# A minibinder against uroporphyrin-III C-methyltransferase

The binder covers a surface of bacterial uroporphyrin-III C-methyltransferase made up of the N-terminal strand, two helical stretches and the C-terminal tail. Alanine, methionine and other nonpolar residues account for much of this surface, with charged side chains among them. The 85-residue binder meets it mainly through four strands.

All structures and binding outcomes here are computed predictions, and none is an experimental measurement.

Target sequence: MRAQIRIKRVYEDISADDGFRVLVDRLWPRGISKERAKLADWWKDIAPSPELRTWFGHKAERFAEFTEKYRAELSTGTAAPTHMATVAEHLAAGENVTLLYGAKDPAINQAVVLRDWMIGMMDK

Starting binder sequence: SIDWSKPNKRLKKLKLGGPLVTLLRKKDGFYELVLIAMYRVKGNIIEVVGYKKIRSKRPISEEKVKREAEEAEKKAEEIIKRLLQ

The two are predicted to dock like this:
């Protein structure tokens, strides 16, 4: 059974191929209703800590260090095992998992780091 | 031993890559053991290389969980070896 872990900006159109749609921001994105977002779940606890998010401030020059720090939070925290197990169940059902984020930059955001971290768990 | 009052989730790294996920939970009046072995094929594409669900009216012992996880790991690694050929 094959499926994918994807990322998508929460404001983009919903596709049937999105599968299990989950928001990985700590704060609700501005300008979108629950009805429009159609989330299966909201994983606030897997998002970067408030302190790390504030320090990062979406500054591109900090992204390399942000990546290292966020990966450390994922590896030492308790949320990641729980959510990784949920991801595994959806993938086992043949359903894609789409990690939704609000940030404007599609390359410099926490969802990129989270997806790469989850995929990296598959290589080890 | 196992606290069935809440879901319990275990992750283990396989020798040839990919996680083995073990889920222990109560659902619909049953005790469930679910074993999911995964392997990254290419890019974002994940192959599920093992899936087994065991349901019981009685709690599942730690010994049985350990035995089933070991068997799932062995079967998954055999499949991964073939994928790598």

Each design makes one substitution in the baseline, meaning the best binder so far, which at first is the starting sequence.

## V41E

The predicted effect of V41E on binding is unfavorable. On the binder's third strand, V41 rests against target R2. Glutamate turns that contact into a salt bridge, and binder K13 gains a hydrogen bond to the backbone of target D123, but binder E47 loses its own bridge to R2. The glutamates may compete for the arginine, so that valine's nonpolar contact is given up for little return. V41 stays.

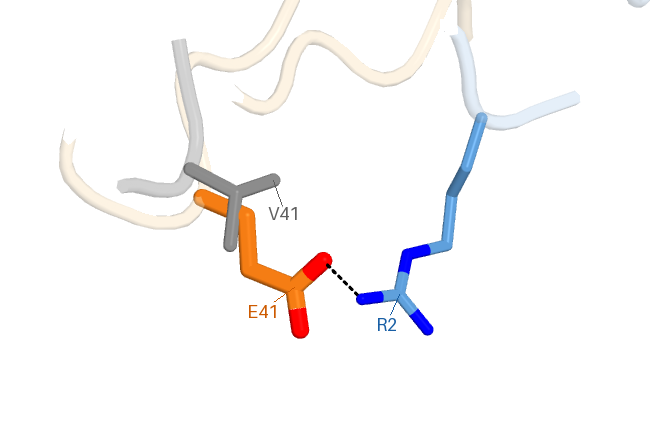
V41E beside target R2, with the old side chain in gray, the new one in orange and the target in blue. The close-ups each come from a single predicted structure, whose polar contacts are dashed; the description keeps to bonds found in a majority of the models.

## K9V

K9V is predicted to make the binder far more potent than the baseline. In the first strand, lysine lies against target T82 and A85, while valine contacts P81 and A85. Elsewhere, binder N44 loses touch with target I119. A compact nonpolar side chain probably suits this proline and alanine surface better than a long, charged one, and valine also favors strand geometry. K9V enters the baseline.

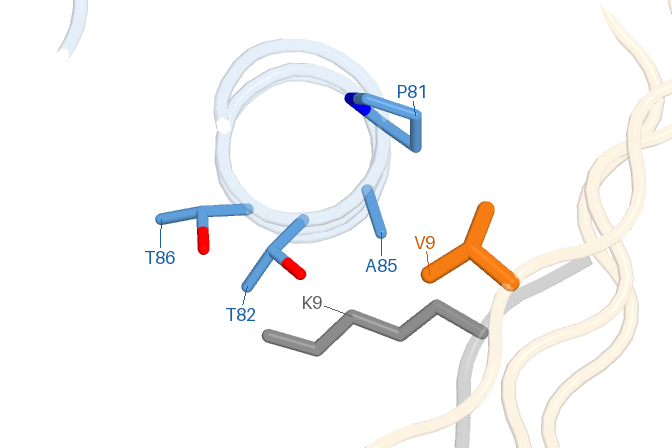
K9V with target P81, T82, A85 and T86.

## R40F

R40F comes out a loser for modelled binding. Binder R40, in the third strand, contacts target I119 and forms a salt bridge with D123. Phenylalanine touches both and adds M122, but cannot pair with the charge. Binder N44 also loses its hydrogen bonding to target I5, and binder I46 its contact with M122. The ring apparently does not repay these losses, and R40 is retained.

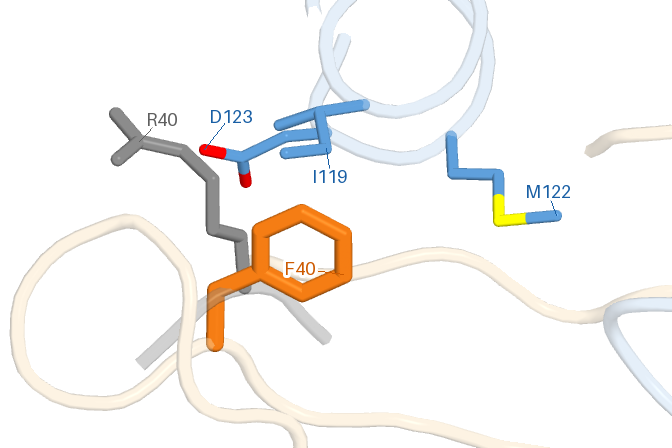
R40F with target I119, M122 and D123.

## I46F

I46F leaves the design a far weaker binder in the prediction. On the fourth strand, I46 makes a backbone hydrogen bond with target A3 and sets its side chain against L91 and M122. Phenylalanine keeps these and also reaches target I5 and I119. Nearby, binder M38 gains contact with target L91 while binder V48 loses it, and binder Y51 comes off target A92. The ring may be too bulky for this space, displacing its neighbors. The baseline is unchanged.

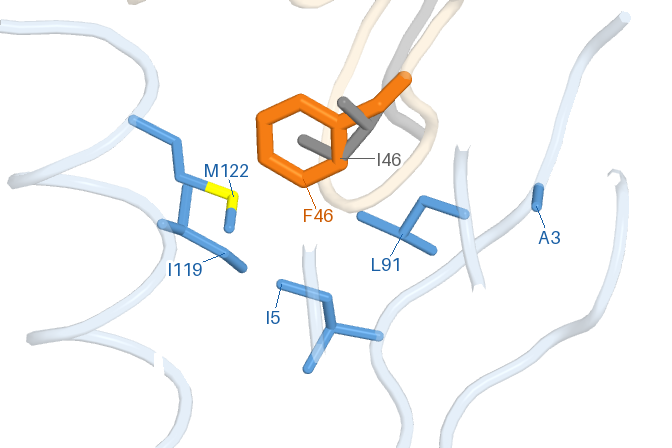
I46F with target A3, I5, L91, I119 and M122.

## I46V

As modelled, the I46V variant looks like a better binder than the baseline. Valine preserves the backbone bond to target A3 and the contacts with L91 and M122, and it also touches I5. Taken with the phenylalanine result, this suggests a tight space where a small branched side chain lets the binder and target strands settle together. I46V is carried forward.

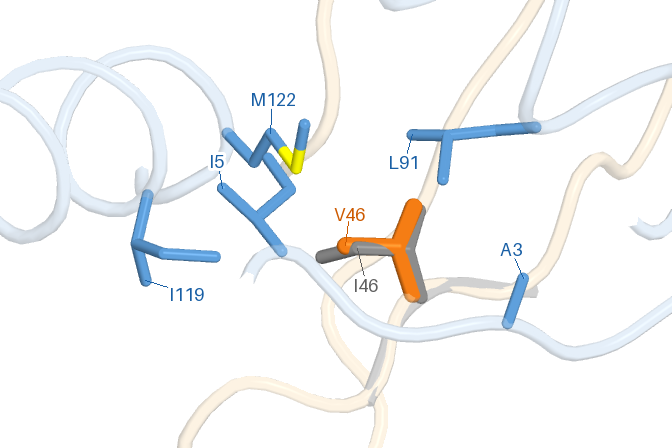
I46V with target A3, I5, L91, I119 and M122.

## V9D

Against the target, the V9D variant is expected to perform far worse than the baseline. Aspartate keeps valine's contact with target A85 but loses P81, and binder P19 parts from target M121. Both lysine and aspartate fare much worse than valine here, which suggests that this nonpolar patch disfavors a charge of either sign. V9 stays.

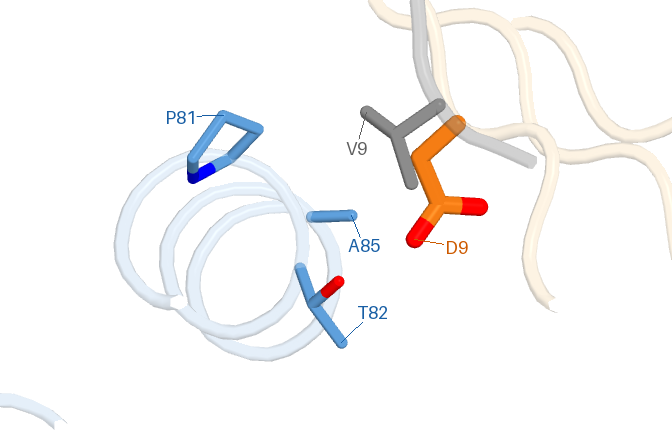
V9D with target P81, T82 and A85.

## Y39R

For Y39R, the computed call on binding is neutral. Binder Y39, in the third strand, has no lasting contact with the target. Arginine brings a positive charge close to target R2, while binder R40 gains contact with target M122. Any repulsion seems to be mild or offset. The substitution is not kept.

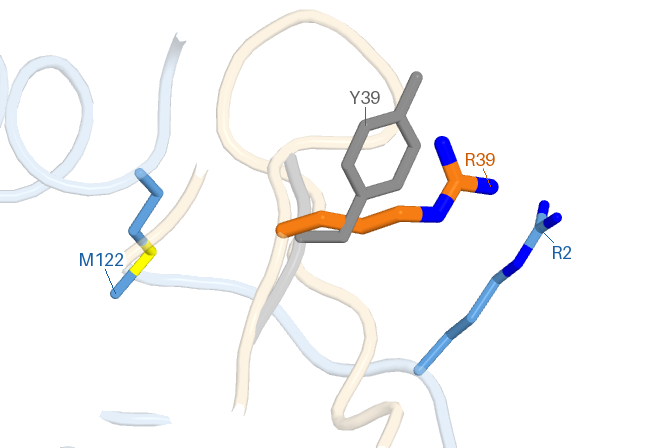
Y39R with target R2 and M122.

## E47L

E47L is predicted to render the binder less potent than the baseline. In the fourth strand, E47 lies along target R2 and forms a salt bridge with it. Leucine gives up both interactions and touches target M1 instead. The cost could come from losing the charge pair or from placing a hydrophobic group in polar surroundings, and this design alone cannot separate the two. E47 is retained.

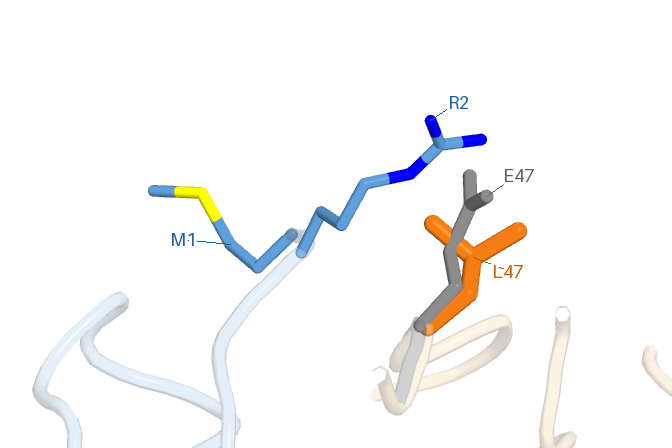
E47L with target M1 and R2.

## I36V

I36V counts as neutral for predicted binding. From the third strand, I36 reaches A88 and E89 on a target helix, whereas the shorter valine reaches only A88. The contact with E89 therefore seems to contribute little. The baseline keeps I36.

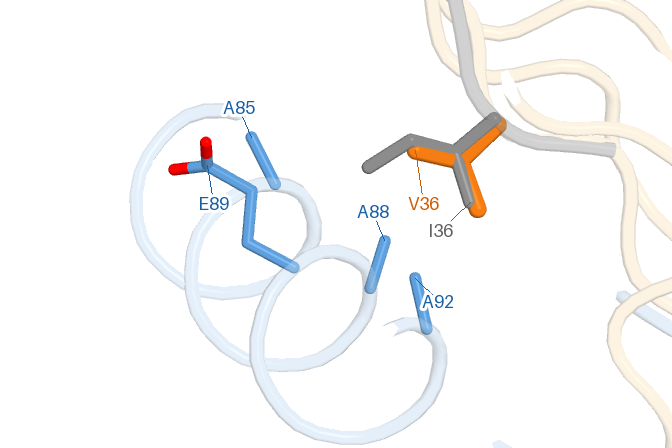
I36V with target A85, A88, E89 and A92.

## P19L

P19L yields a stronger binder in the prediction. Proline, in the second strand, touches target M121 and M122, and leucine extends this to M84. Binder K13 also gains contact with M121, and binder R40 with M122. Leucine plausibly fills the methionine cluster more fully, and removing proline may also ease the strand's backbone. P19L joins the baseline.

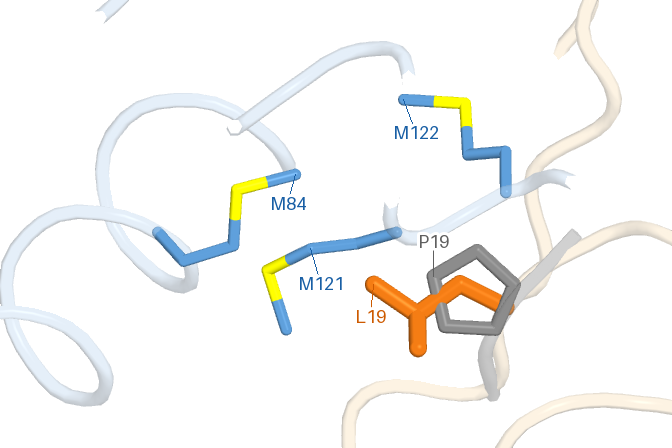
P19L with target M84, M121 and M122.

## G17W

The modelled G17W variant looks like neither a better nor a worse binder than the baseline. Glycine, in the second strand, only grazes target M122, D123 and K124, while tryptophan lies against D123 and K124. The backbone hydrogen bond to target M122 passes from binder G18 to binder R40, whose packing shifts from M122 to D123, and binder K13 loses target M121. The ring appears to trade contacts around the target's tail without a net gain. G17 stays.

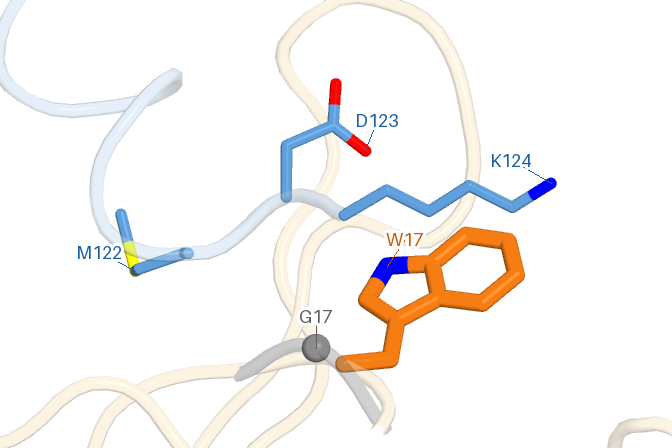
G17W with target M122, D123 and K124.

## E47S

The E47S variant is predicted to perform on par with the baseline. Serine gives up the salt bridge to target R2 and only brushes M1 and R2, while binder N44 gains contact with target I5. The bridge thus appears dispensable. Leucine's poorer result, although on an earlier baseline, more likely reflects its hydrophobic bulk than the missing charge. E47S is not carried forward.

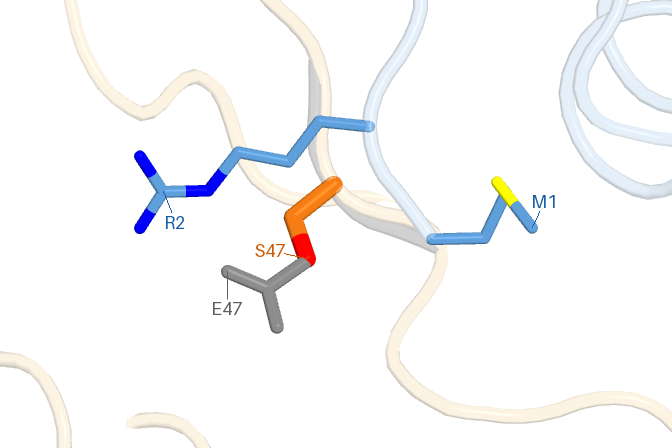
E47S with target M1 and R2.

## V48Y

The computed verdict on V48Y is unfavorable for binding. In the fourth strand, V48 makes a backbone hydrogen bond with target M1 and nestles against L91 and A92. Tyrosine touches M1 and A92 but loses both the hydrogen bond and L91. Binder M38 picks up L91, and binder Y51 loses A92. The large ring probably disturbs this end of the strand pairing, and V48 is retained.

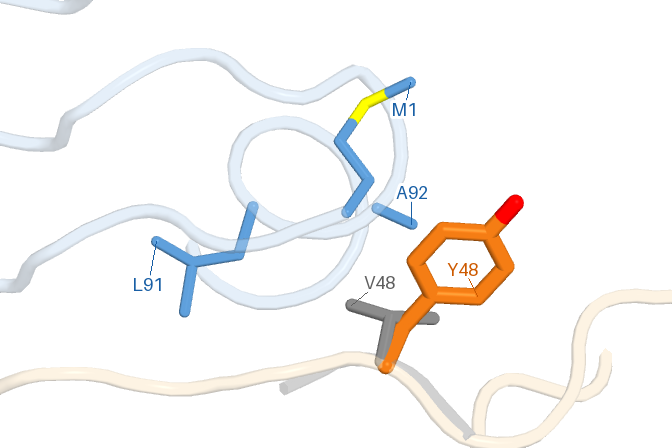
V48Y with target M1, L91 and A92.

## V48L

V48L is expected to leave the binder about as potent as the baseline. Like tyrosine, leucine cedes target L91 to binder M38 and still touches target A92. However, it preserves the backbone bond with target M1, and binder Y51 keeps its contact. This suggests that those interactions matter more than which residue covers L91. The baseline keeps V48.

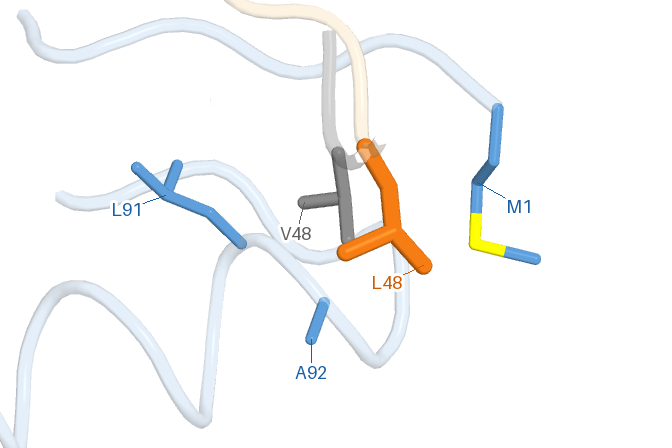
V48L with target M1, L91 and A92.

## R40K

R40K is a draw for modelled binding. Lysine reproduces arginine's contacts with target I119 and M122 and its salt bridge with D123, though binder L11 loses target M84. Set beside R40F, this points to a need for a flexible, positively charged side chain, which either residue can supply. R40 stays.

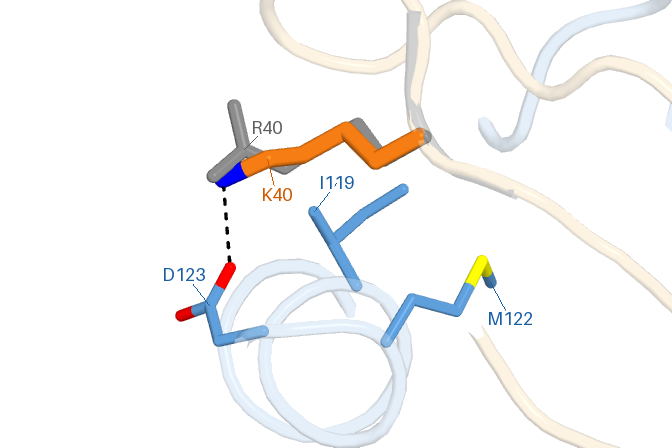
R40K with target I119, M122 and D123.

## R25H

R25H leaves the design an about equally good binder in the prediction. Binder R25, in the second strand, forms a salt bridge with target E89, whereas histidine makes no persistent contact. The bridge seems to add little, as is common for charge pairs that water can reach. The substitution is not kept.

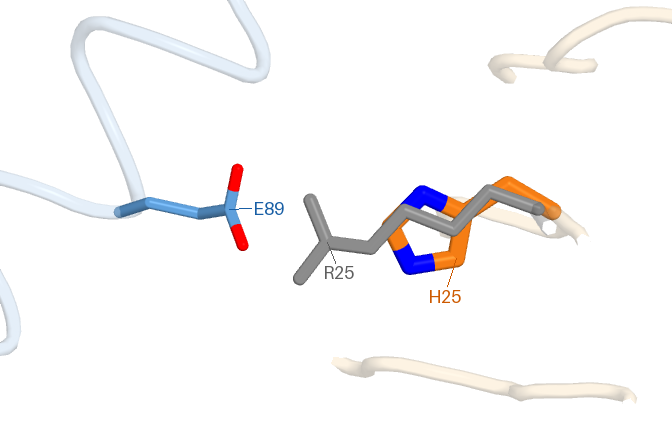
R25H with target E89.

## K9V+P19L+I46V

The best design overall is K9V+P19L+I46V. It is predicted to bind far better than the starting binder, and its interface is modelled with confidence.

Final binder sequence: SIDWSKPNVRLKKLKLGGLLVTLLRKKDGFYELVLIAMYRVKGNIVEVVGYKKIRSKRPISEEKVKREAEEAEKKAEEIIKRLLQ

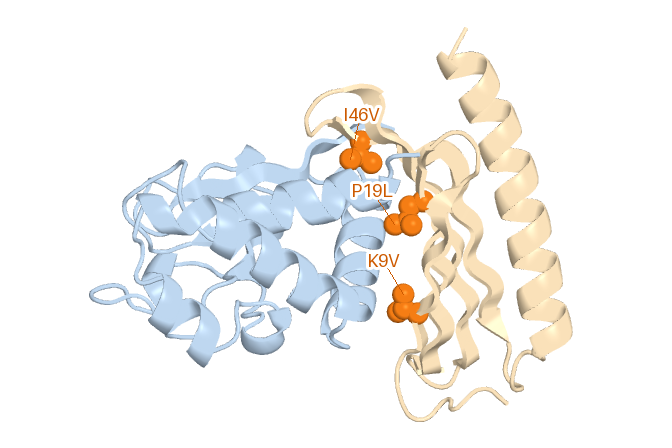
The whole final complex, with the target in pale blue, the binder in pale orange and the K9V+P19L+I46V side chains as orange spheres.

## What this target wants from a binder

The predictions favor backbone pairing with the target's N-terminal segment, supported by nonpolar side chains fitted to its helices. Binder N44, V46 and V48 hydrogen-bond to target I5, A3 and M1, respectively. Binder position 46 does best with a small branched residue, and position 48 accepts valine or leucine. On the helices, the preference is for valine at binder position 9, against target P81 and A85, and leucine at position 19, against target M84, M121 and M122.

Among the salt bridges, the one from binder position 40 to target D123 appears most useful, with either arginine or lysine. Those from binder positions 25 and 47 can give way to histidine and serine, respectively, at little predicted cost.

On the binder, the predictions disfavor a charge at position 9, glutamate at 41, leucine at 47, and aromatic rings at 40, 46 or 48. A larger side chain is best avoided where it gains contacts at the expense of the strand pairing or its neighbors' fit.